The target is Activity-regulated cytoskeleton associated protein 1.

Target sequence: SGSGKPAYQIYMEFFQNKQDDHDPIDTFVIQKRALLAQLPSGRHDEETELDLLFGLLNIKYRKHISRHSVHTFKDLLEQGRIIEHNNQED

Starting binder: MTIEELIKKATKKILQAKTLNEAAKEFINAYSQLEAAGVPSEEMEKVLDKAFGAILRFYKAGRLKLDEEEEEQ

Computed backbone of the complex, before any changes:
């Protein structure tokens, strides 16, 4: 049966690479969310997906973004873009 | 070492992690070890999906932390 990737392979690919120093927050989030979207619908709520992703963020973002101030990916992207603008790292 | 013993050892390392990132690293290591030992994909799926479910339960229960959480807040 080859009708799709097993969940464990999706998780393996998801956790395999942290956000690179040159990877903008928008690109990183889109790519990681695309991996999670391969899981069965409704497997994880948005808060859980944020929990899984948060530790993979580059230190430049993680040190300035409080996890408990982020409840949606929109929140994360808004804060990440502010950090990028302030540091002009993109 | 038997396949069953390898699975137990790899699973134990995952569940001994203190942070979500450490658990994820051990999850990747377990994947590599089981694949290399020739564990069938159906058994790998059963073992690894169960292990990941446990990681999330531990995290939501507060037994696992995000990496560097105290220093980065």
């Amino acid at each position: 049966s080859g009708s799709g990737k097993p969940a464990y392979q999706i998780y393996m690919e998801f956790f395999q690479n942290k956000q690179d120093d040159h990877d903008p927050i928008d690109t990183f989030v889109i790519q990681k969310r695309a991996l999670l979207a391969q899981l069965p619908s409704g497997r994880h709520d948005e808060e859980t997906e944020l929990d899984l992703l948060f530790g993979l963020l580059n230190i430049k973002y993680r040190k300035h973004i409080s996890r408990h101030s982020v409840h949606t990916f929109k929140d994360l992207l808004e804060q990440g873009r502010i950090i990028e603008h302030n540091n002009q790292e993109d | 070492m038997t396949i069953e013993e390898l699975i137990k050892k790899a699973t134990k390392k995952i569940l001994q992690a203190k942070t979500l990132n450490e658990a994820a690293k051990e999850f990747i290591n377990a994947y590599s070890q089981l694949e290399a030992a020739g564990v069938p994909s159906e058994e790998m799926e059963k073992v690894l999906d169960k292990a990941f479910g446990a990681i999330l339960r531990f995290y939501k229960a507060g037994r696992l932390k995000l990496d560097e959480e105290e220093e980065e807040q």

All structures and changes in binding described here are computed predictions, not measurements.

When L20A/E45M/E72Q is introduced, the predicted complex with the target is much weaker, and the mutant has no reliable pose. In the starting binder, Leu20 grazes the target's Asp51 and Leu52, Glu45 rests against its Pro6 and Tyr8, and Glu72, in the tail, lies on its Ile59. Two negative charges and some hydrophobic bulk go at once, so the cause is unclear.

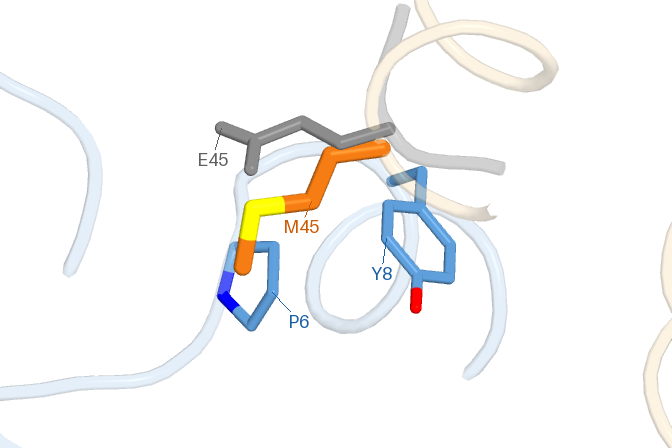
E45M near the target's Pro6 and Tyr8, overlaid on the parent's pose, with the old side chain gray, the new one orange and target residues blue. These views use one predicted model apiece and draw its polar contacts as dashes; only those that persist from model to model count as bonds in the text.

Predicted affinity for the L20F/M44I/K60L variant goes down sharply, again without a dependable pose. The binder's Met44 packs against the target's Tyr8, and its Lys60 hydrogen-bonds to the target's Thr48. A leucine side chain cannot make that bond, which may contribute, as may the larger ring at binder position 20.

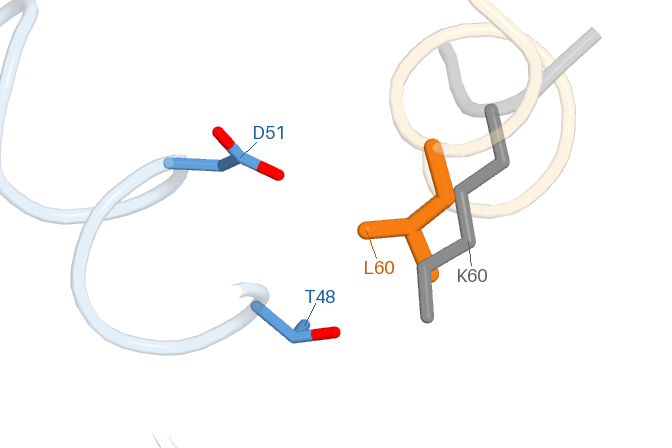
K60L overlaid on the parent's pose, beside the target's Thr48 and Asp51.

Upon Y59D/K60R/E72I, the complex is predicted to form far less readily, and its geometry is uncertain. The binder's Tyr59 both touches and hydrogen-bonds to the target's Asp51. An aspartate there would put two negative charges together, a plausible penalty, although the replacements also alter the contacts with the target's Thr48 and Ile59.

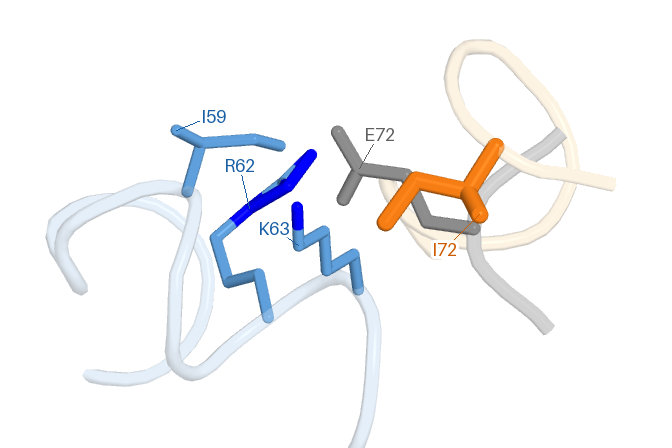
E72I with the target's Ile59, Arg62 and Lys63.

Put simply, E45W/L48W/F52I makes this binder stick much less tightly in the model, with no convincing placement. All three sites are on the binder's third helix: Glu45 and Leu48 meet the target's Tyr8, while Phe52 lies against its Tyr11, Phe15 and Leu52. Two tryptophans could crowd Tyr8, and isoleucine lacks the broad face that phenylalanine offers to neighboring rings.

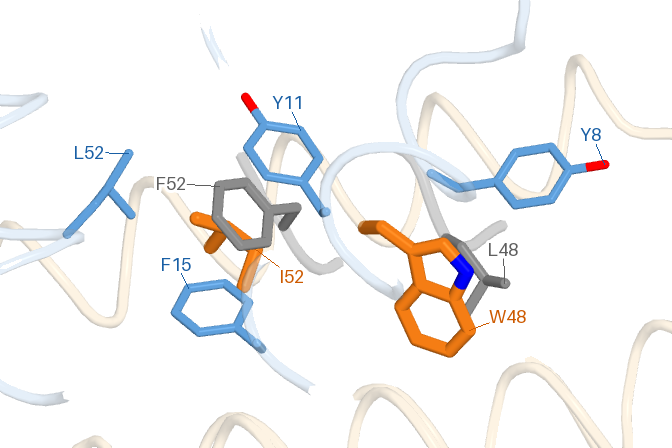
F52I and L48W with the target's Tyr8, Tyr11, Phe15 and Leu52.

When A24M/Y59N/Q73L is introduced, the modelled complex is far weaker and the binder shifts. Its Met24 touches the target's Phe15, as alanine did. Its Asn59 keeps the hydrogen bond to the target's Asp51 but loses the packing, and neither residue at binder position 73 holds a stable contact. A new salt bridge from the binder's Lys60 to the target's Asp45 does not appear to compensate.

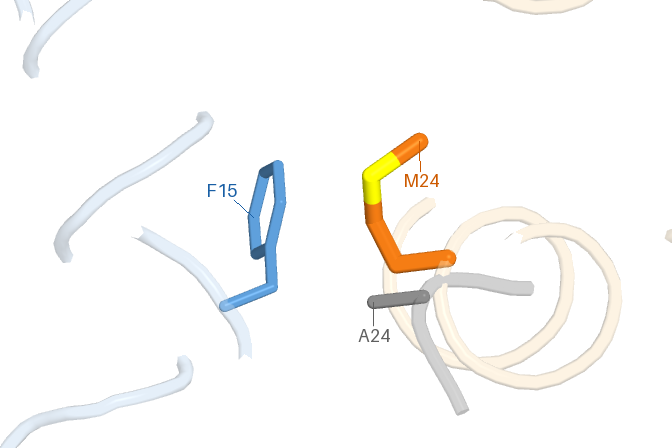
A24M next to the target's Phe15.

Predicted affinity for the S41D/Y59T/D67A variant goes up, and this mutant becomes the parent sequence. The binder's Thr59 gives up tyrosine's hydrogen bond and packs against the target's Thr48 and Asp51. Its Asp41 only brushes the target's Tyr8, as serine did, and Ala67 loses a marginal contact with the target's Arg62.

The pose shifts, bringing the binder's Phe52 and Leu56 onto the target's His44. The binder's Lys60 trades its hydrogen bond with the target's Thr48 for a backbone-mediated one with Asp51, and Asn21 loses its bond to the backbone of the target's Gly55. Compact threonine may allow a better fit, but its effect is not isolated.

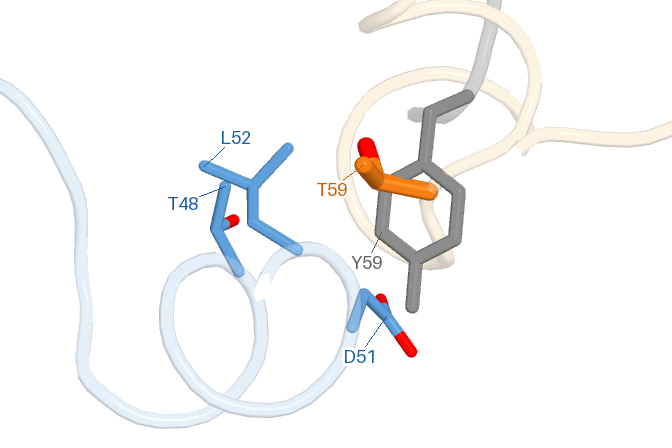
Y59T with the target's Thr48, Asp51 and Leu52, the old binder overlaid on the new pose.

Upon Y31V/M44I/T59H, the complex is expected to form much less readily. The binder's Val31 still touches the target's Tyr8 and Met12, Ile44 still touches Tyr8, and His59 hydrogen-bonds to the target's Asp51 while leaving Thr48. As the pose moves, the binder's Phe27, Leu48 and Phe52 lose the target's Met12, Tyr8 and His44, respectively. That lost packing may outweigh the gains, which include a hydrogen bond from the binder's Asp41 to Tyr8.

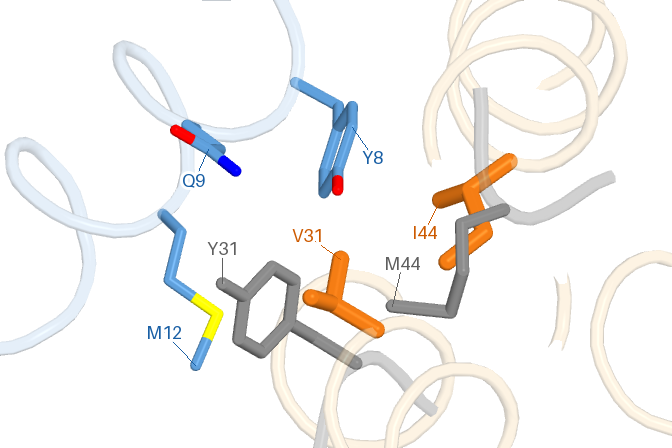
Y31V and M44I with the target's Tyr8, Gln9 and Met12.

Put simply, A24T/M44L/L48V is predicted to make this binder stick far less tightly, and no trustworthy pose emerges. In the parent sequence, Ala24 faces the target's Phe15, and Met44 and Leu48 flank its Tyr8. Threonine and valine both branch close to the backbone and favor helices less than the residues they replace, and valine may also be too short to reach Tyr8.

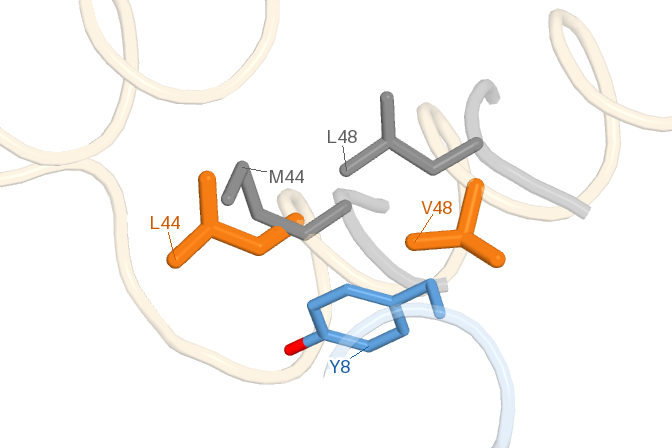
L48V and M44L beside the target's Tyr8, overlaid on the parent's pose.

When L48I/F52L/L56A is introduced, the computed complex is much weaker and its arrangement unresolved. These binder positions run along one helical face, covering the target's Tyr8, Tyr11, Phe15, His44 and Leu52. All stay hydrophobic, but two shrink and one changes its branching, suggesting that this surface needs the right shape as well as nonpolar chemistry.

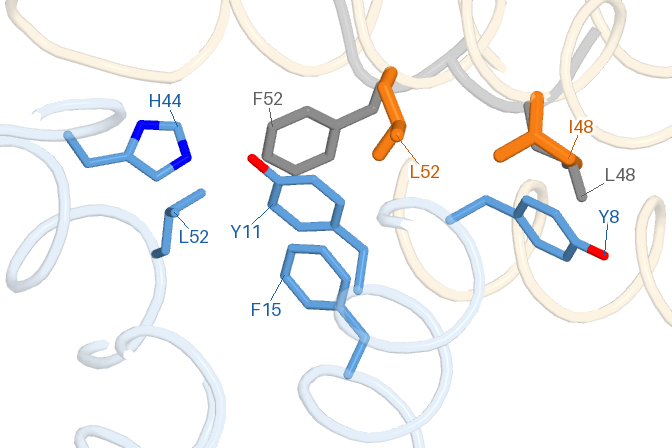
F52L and L48I with the target's Tyr8, Tyr11, Phe15, His44 and Leu52.

Predicted affinity for the E45L/L48F/A61H variant drops steeply. Both binder positions 45 and 48 let go of the target's Tyr8: Leu45 just grazes its Ala7, and Phe48 finds no lasting partner. The binder's His61 loses alanine's faint contact with the target's Thr48, and its Phe52 and Leu56 come off the target's His44. Uncovering Tyr8 is a likely cost, despite the added hydrophobicity.

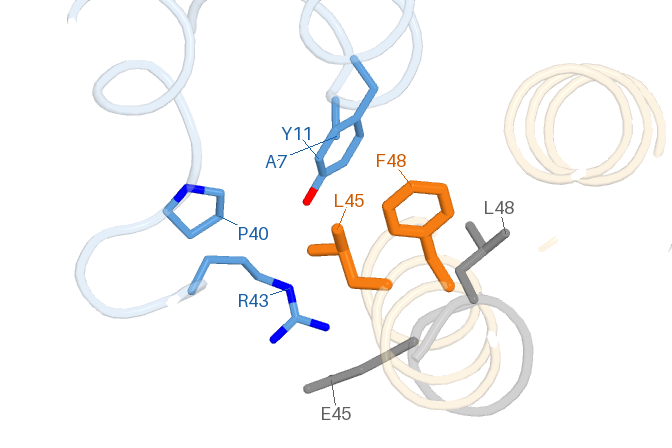
E45L and L48F with the target's Ala7, Tyr11, Pro40 and Arg43, the old binder overlaid on the new pose.

Upon N21L/L48V/A61H, the modelled complex forms far less readily and has no well-defined pose. In the parent sequence, Asn21 rests on the target's Gly55 and Ala61 hardly reaches its Thr48. Shortening the binder's Leu48 may again loosen the fit around the target's Tyr8, but the other replacements could matter too.

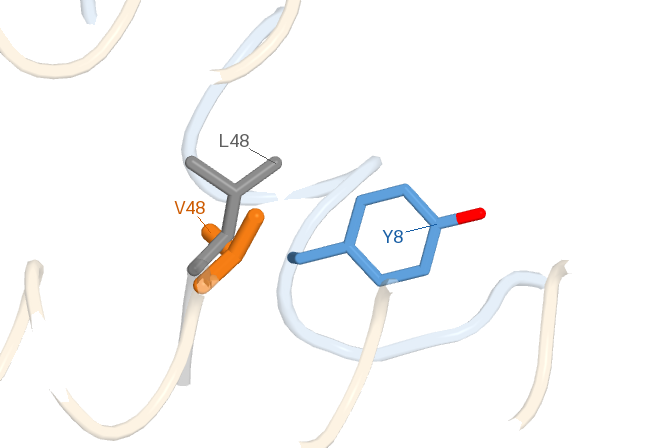
L48V beside the target's Tyr8.

Put simply, I28W/Y31L/F52Y leaves this binder with a much looser predicted grip and no credible pose. On the binder's second helix, Ile28 packs against the target's Phe15 and Gln16, and Tyr31 against its Tyr8 and Met12. Tryptophan adds considerable bulk, leucine removes a ring, and tyrosine at binder position 52 brings a hydroxyl into largely nonpolar surroundings. Any of these could disturb the fit.

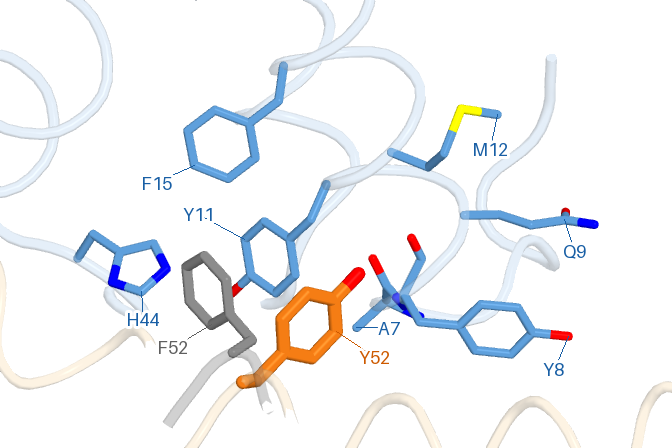
F52Y overlaid on the parent's pose, with target residues including Tyr11, Phe15 and His44.

When Y31K/D41E/L56Q is introduced, the predicted complex is far weaker, and the binder cannot be placed with confidence. Lysine puts a charge where the binder's Tyr31 covered the target's Tyr8 and Met12, and glutamine puts an amide where its Leu56 met the target's His44. These seem likelier causes than the mild replacement at peripheral binder position 41.

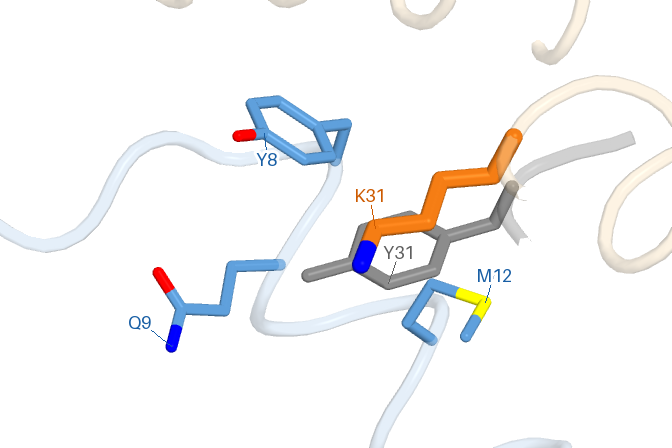
Y31K with the target's Tyr8, Gln9 and Met12.

Predicted affinity for the A24E/F52L/A61R variant falls a long way, and the pose moves. Leucine at binder position 52 keeps the target's Tyr11 but loses its Phe15, His44 and Leu52. The binder's Glu24 sets a charged side chain against Phe15, and its Arg61 has no steady partner. Other contacts rearrange, with the binder's Phe27 moving from the target's Tyr8 to Phe15. The reduced coverage suggests that phenylalanine's reach matters at binder position 52.

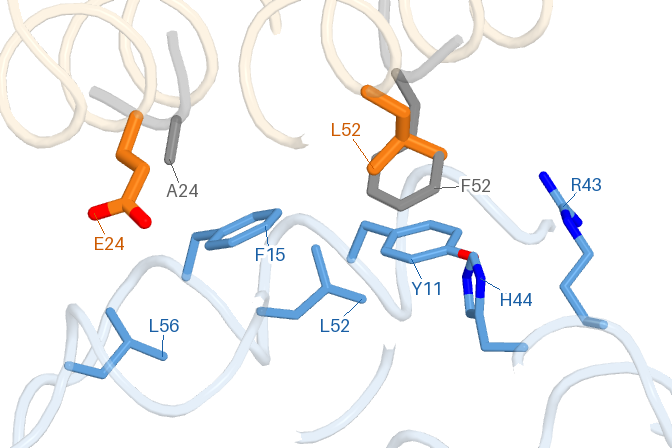
F52L and A24E with the target's Tyr11, Phe15, Arg43, His44, Leu52 and Leu56.

Upon F27I/F52D/L56V, the complex is predicted to form much less readily, with no reliable geometry. The binder loses the Phe27 ring, which spans the target's Tyr8, Tyr11 and Met12, and its Leu56 is shortened. The strongest suspect is aspartate at binder position 52, since burying a charge against the target's Tyr11, Phe15 and Leu52 should be costly.

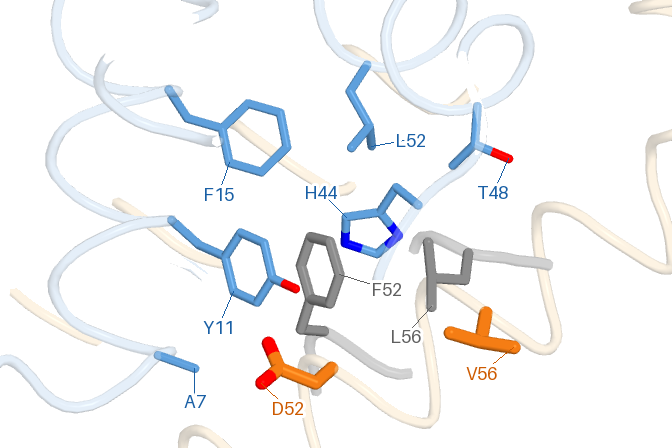
F52D and L56V overlaid on the parent's pose, with target residues including Tyr11, Phe15, His44 and Leu52.

Put simply, A24G/F27L/M44I makes this binder stick more tightly in the prediction, and this mutant is the new parent sequence. The binder's Gly24 scarcely touches the target's Phe15, Leu27 keeps its Tyr11 and Met12 but releases Tyr8, and Ile44 stays on Tyr8. In the shifted pose, the binder's Leu20, Glu45 and Leu56 gain the target's Phe15, Pro6 and Leu52, respectively, while packing on the target's His44 and Thr48 is lost.

Smaller side chains on the second helix may let it settle more snugly. M44I also appeared in two mutants predicted to bind much worse, so the credit belongs to the combination.

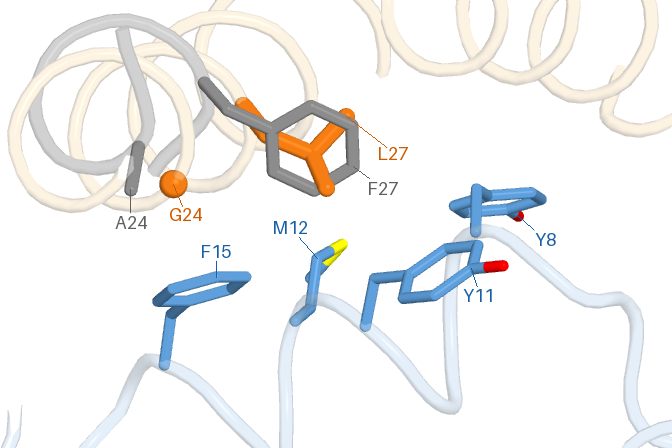
F27L and A24G with the target's Tyr8, Tyr11, Met12 and Phe15.

When L20F/Y31L/L48N is introduced, the computed complex is much weaker. The binder's Phe20 keeps the target's Phe15 and Leu52 but loses Asp51, Leu31 retains only the target's Met12, and Asn48 touches its Tyr8 and Tyr11. The pose shifts, the binder's Leu27 leaves Tyr11 and Met12, and its Asp49 loses a hydrogen bond to the Tyr8 backbone. New hydrogen bonds from the binder's Glu35 and Asp41 to the target's Gln9 and Tyr8 apparently cannot offset this.

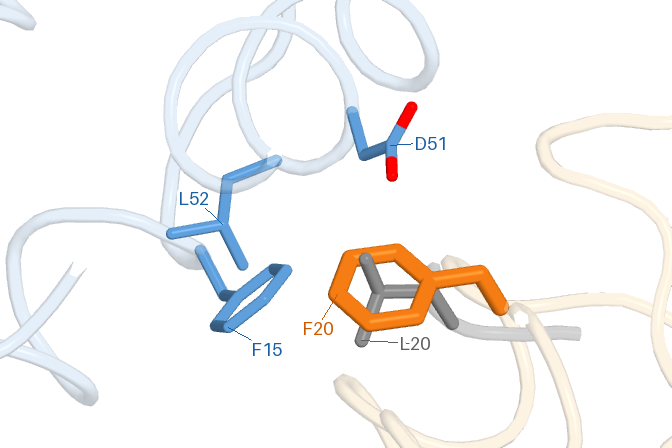
L20F with the target's Phe15, Asp51 and Leu52.

Predicted affinity for the L20F/I28V/L48N variant goes down substantially. Here the binder's Phe20 also reaches the target's Gly55 and Leu56, but Val28 loses the target's Gln16 and Asn48 swaps its Tyr8 for Tyr11. The pose shifts, and the binder's Leu27 and Asp49 suffer the same losses as in the previous mutant. This points to the shared L20F/L48N pair, without separating the two.

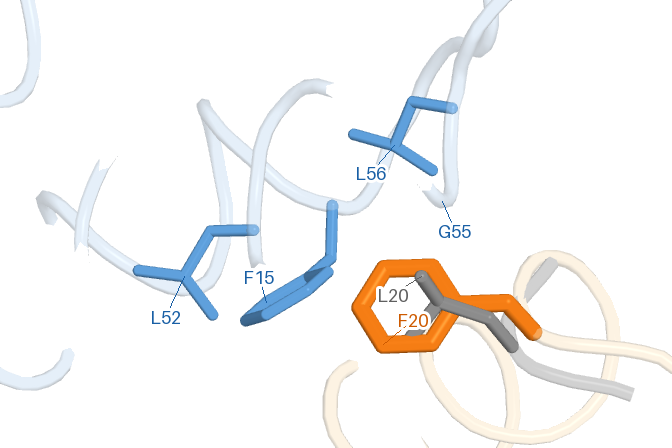
L20F with the target's Phe15, Leu52, Gly55 and Leu56, the old binder overlaid on the new pose.

The best design overall carries A24G/F27L/S41D/M44I/Y59T/D67A. It has a confidently modelled interface and is predicted to bind far better than the starting binder.

Final binder: MTIEELIKKATKKILQAKTLNEAGKELINAYSQLEAAGVPDEEIEKVLDKAFGAILRFTKAGRLKLAEEEEEQ

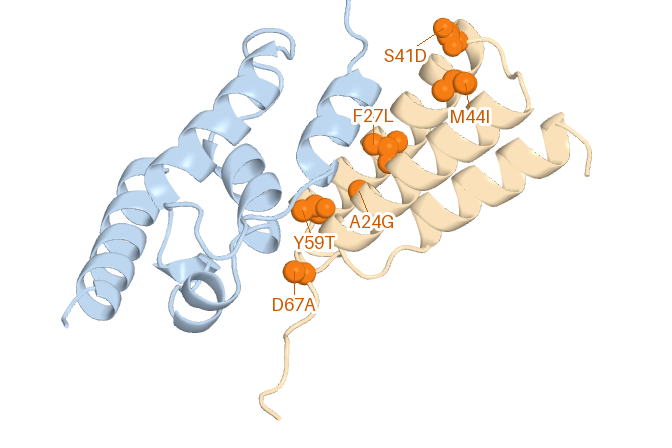
The whole final complex, with the target pale blue, the binder pale orange and side chains that differ from the start as orange spheres.

The predictions favor close, mostly hydrophobic coverage of the target helix bearing Tyr8, Tyr11, Met12 and Phe15. Around Tyr8, the binder uses Tyr31, Ile44, Glu45 and Leu48, with Asp49 hydrogen-bonding to the target backbone. Its Phe52 spans the target's Tyr11 and Phe15, and its aliphatic Leu20, Leu27, Ile28 and Leu56 extend the patch to the target's Met12, Gln16 and Leu52.

Toward the edge, the favored binder has a compact Thr59 against the target's Asp51 and a positive Lys60 paired with its Asp45. The tail adds Leu66 on the target's Asp51, Phe54 and Arg67, Ala67 on its Gly55, and a backbone hydrogen bond between Glu68 and the target's Arg62.

The predictions favor keeping the binder's Leu20, Tyr31, Leu48, Phe52 and Leu56, since every mutant altering one of them fares much worse, always alongside other replacements. They also argue against anything larger than alanine at binder position 24, against new charges or oversized rings in the hydrophobic patch, and against trading its packing for peripheral hydrogen bonds.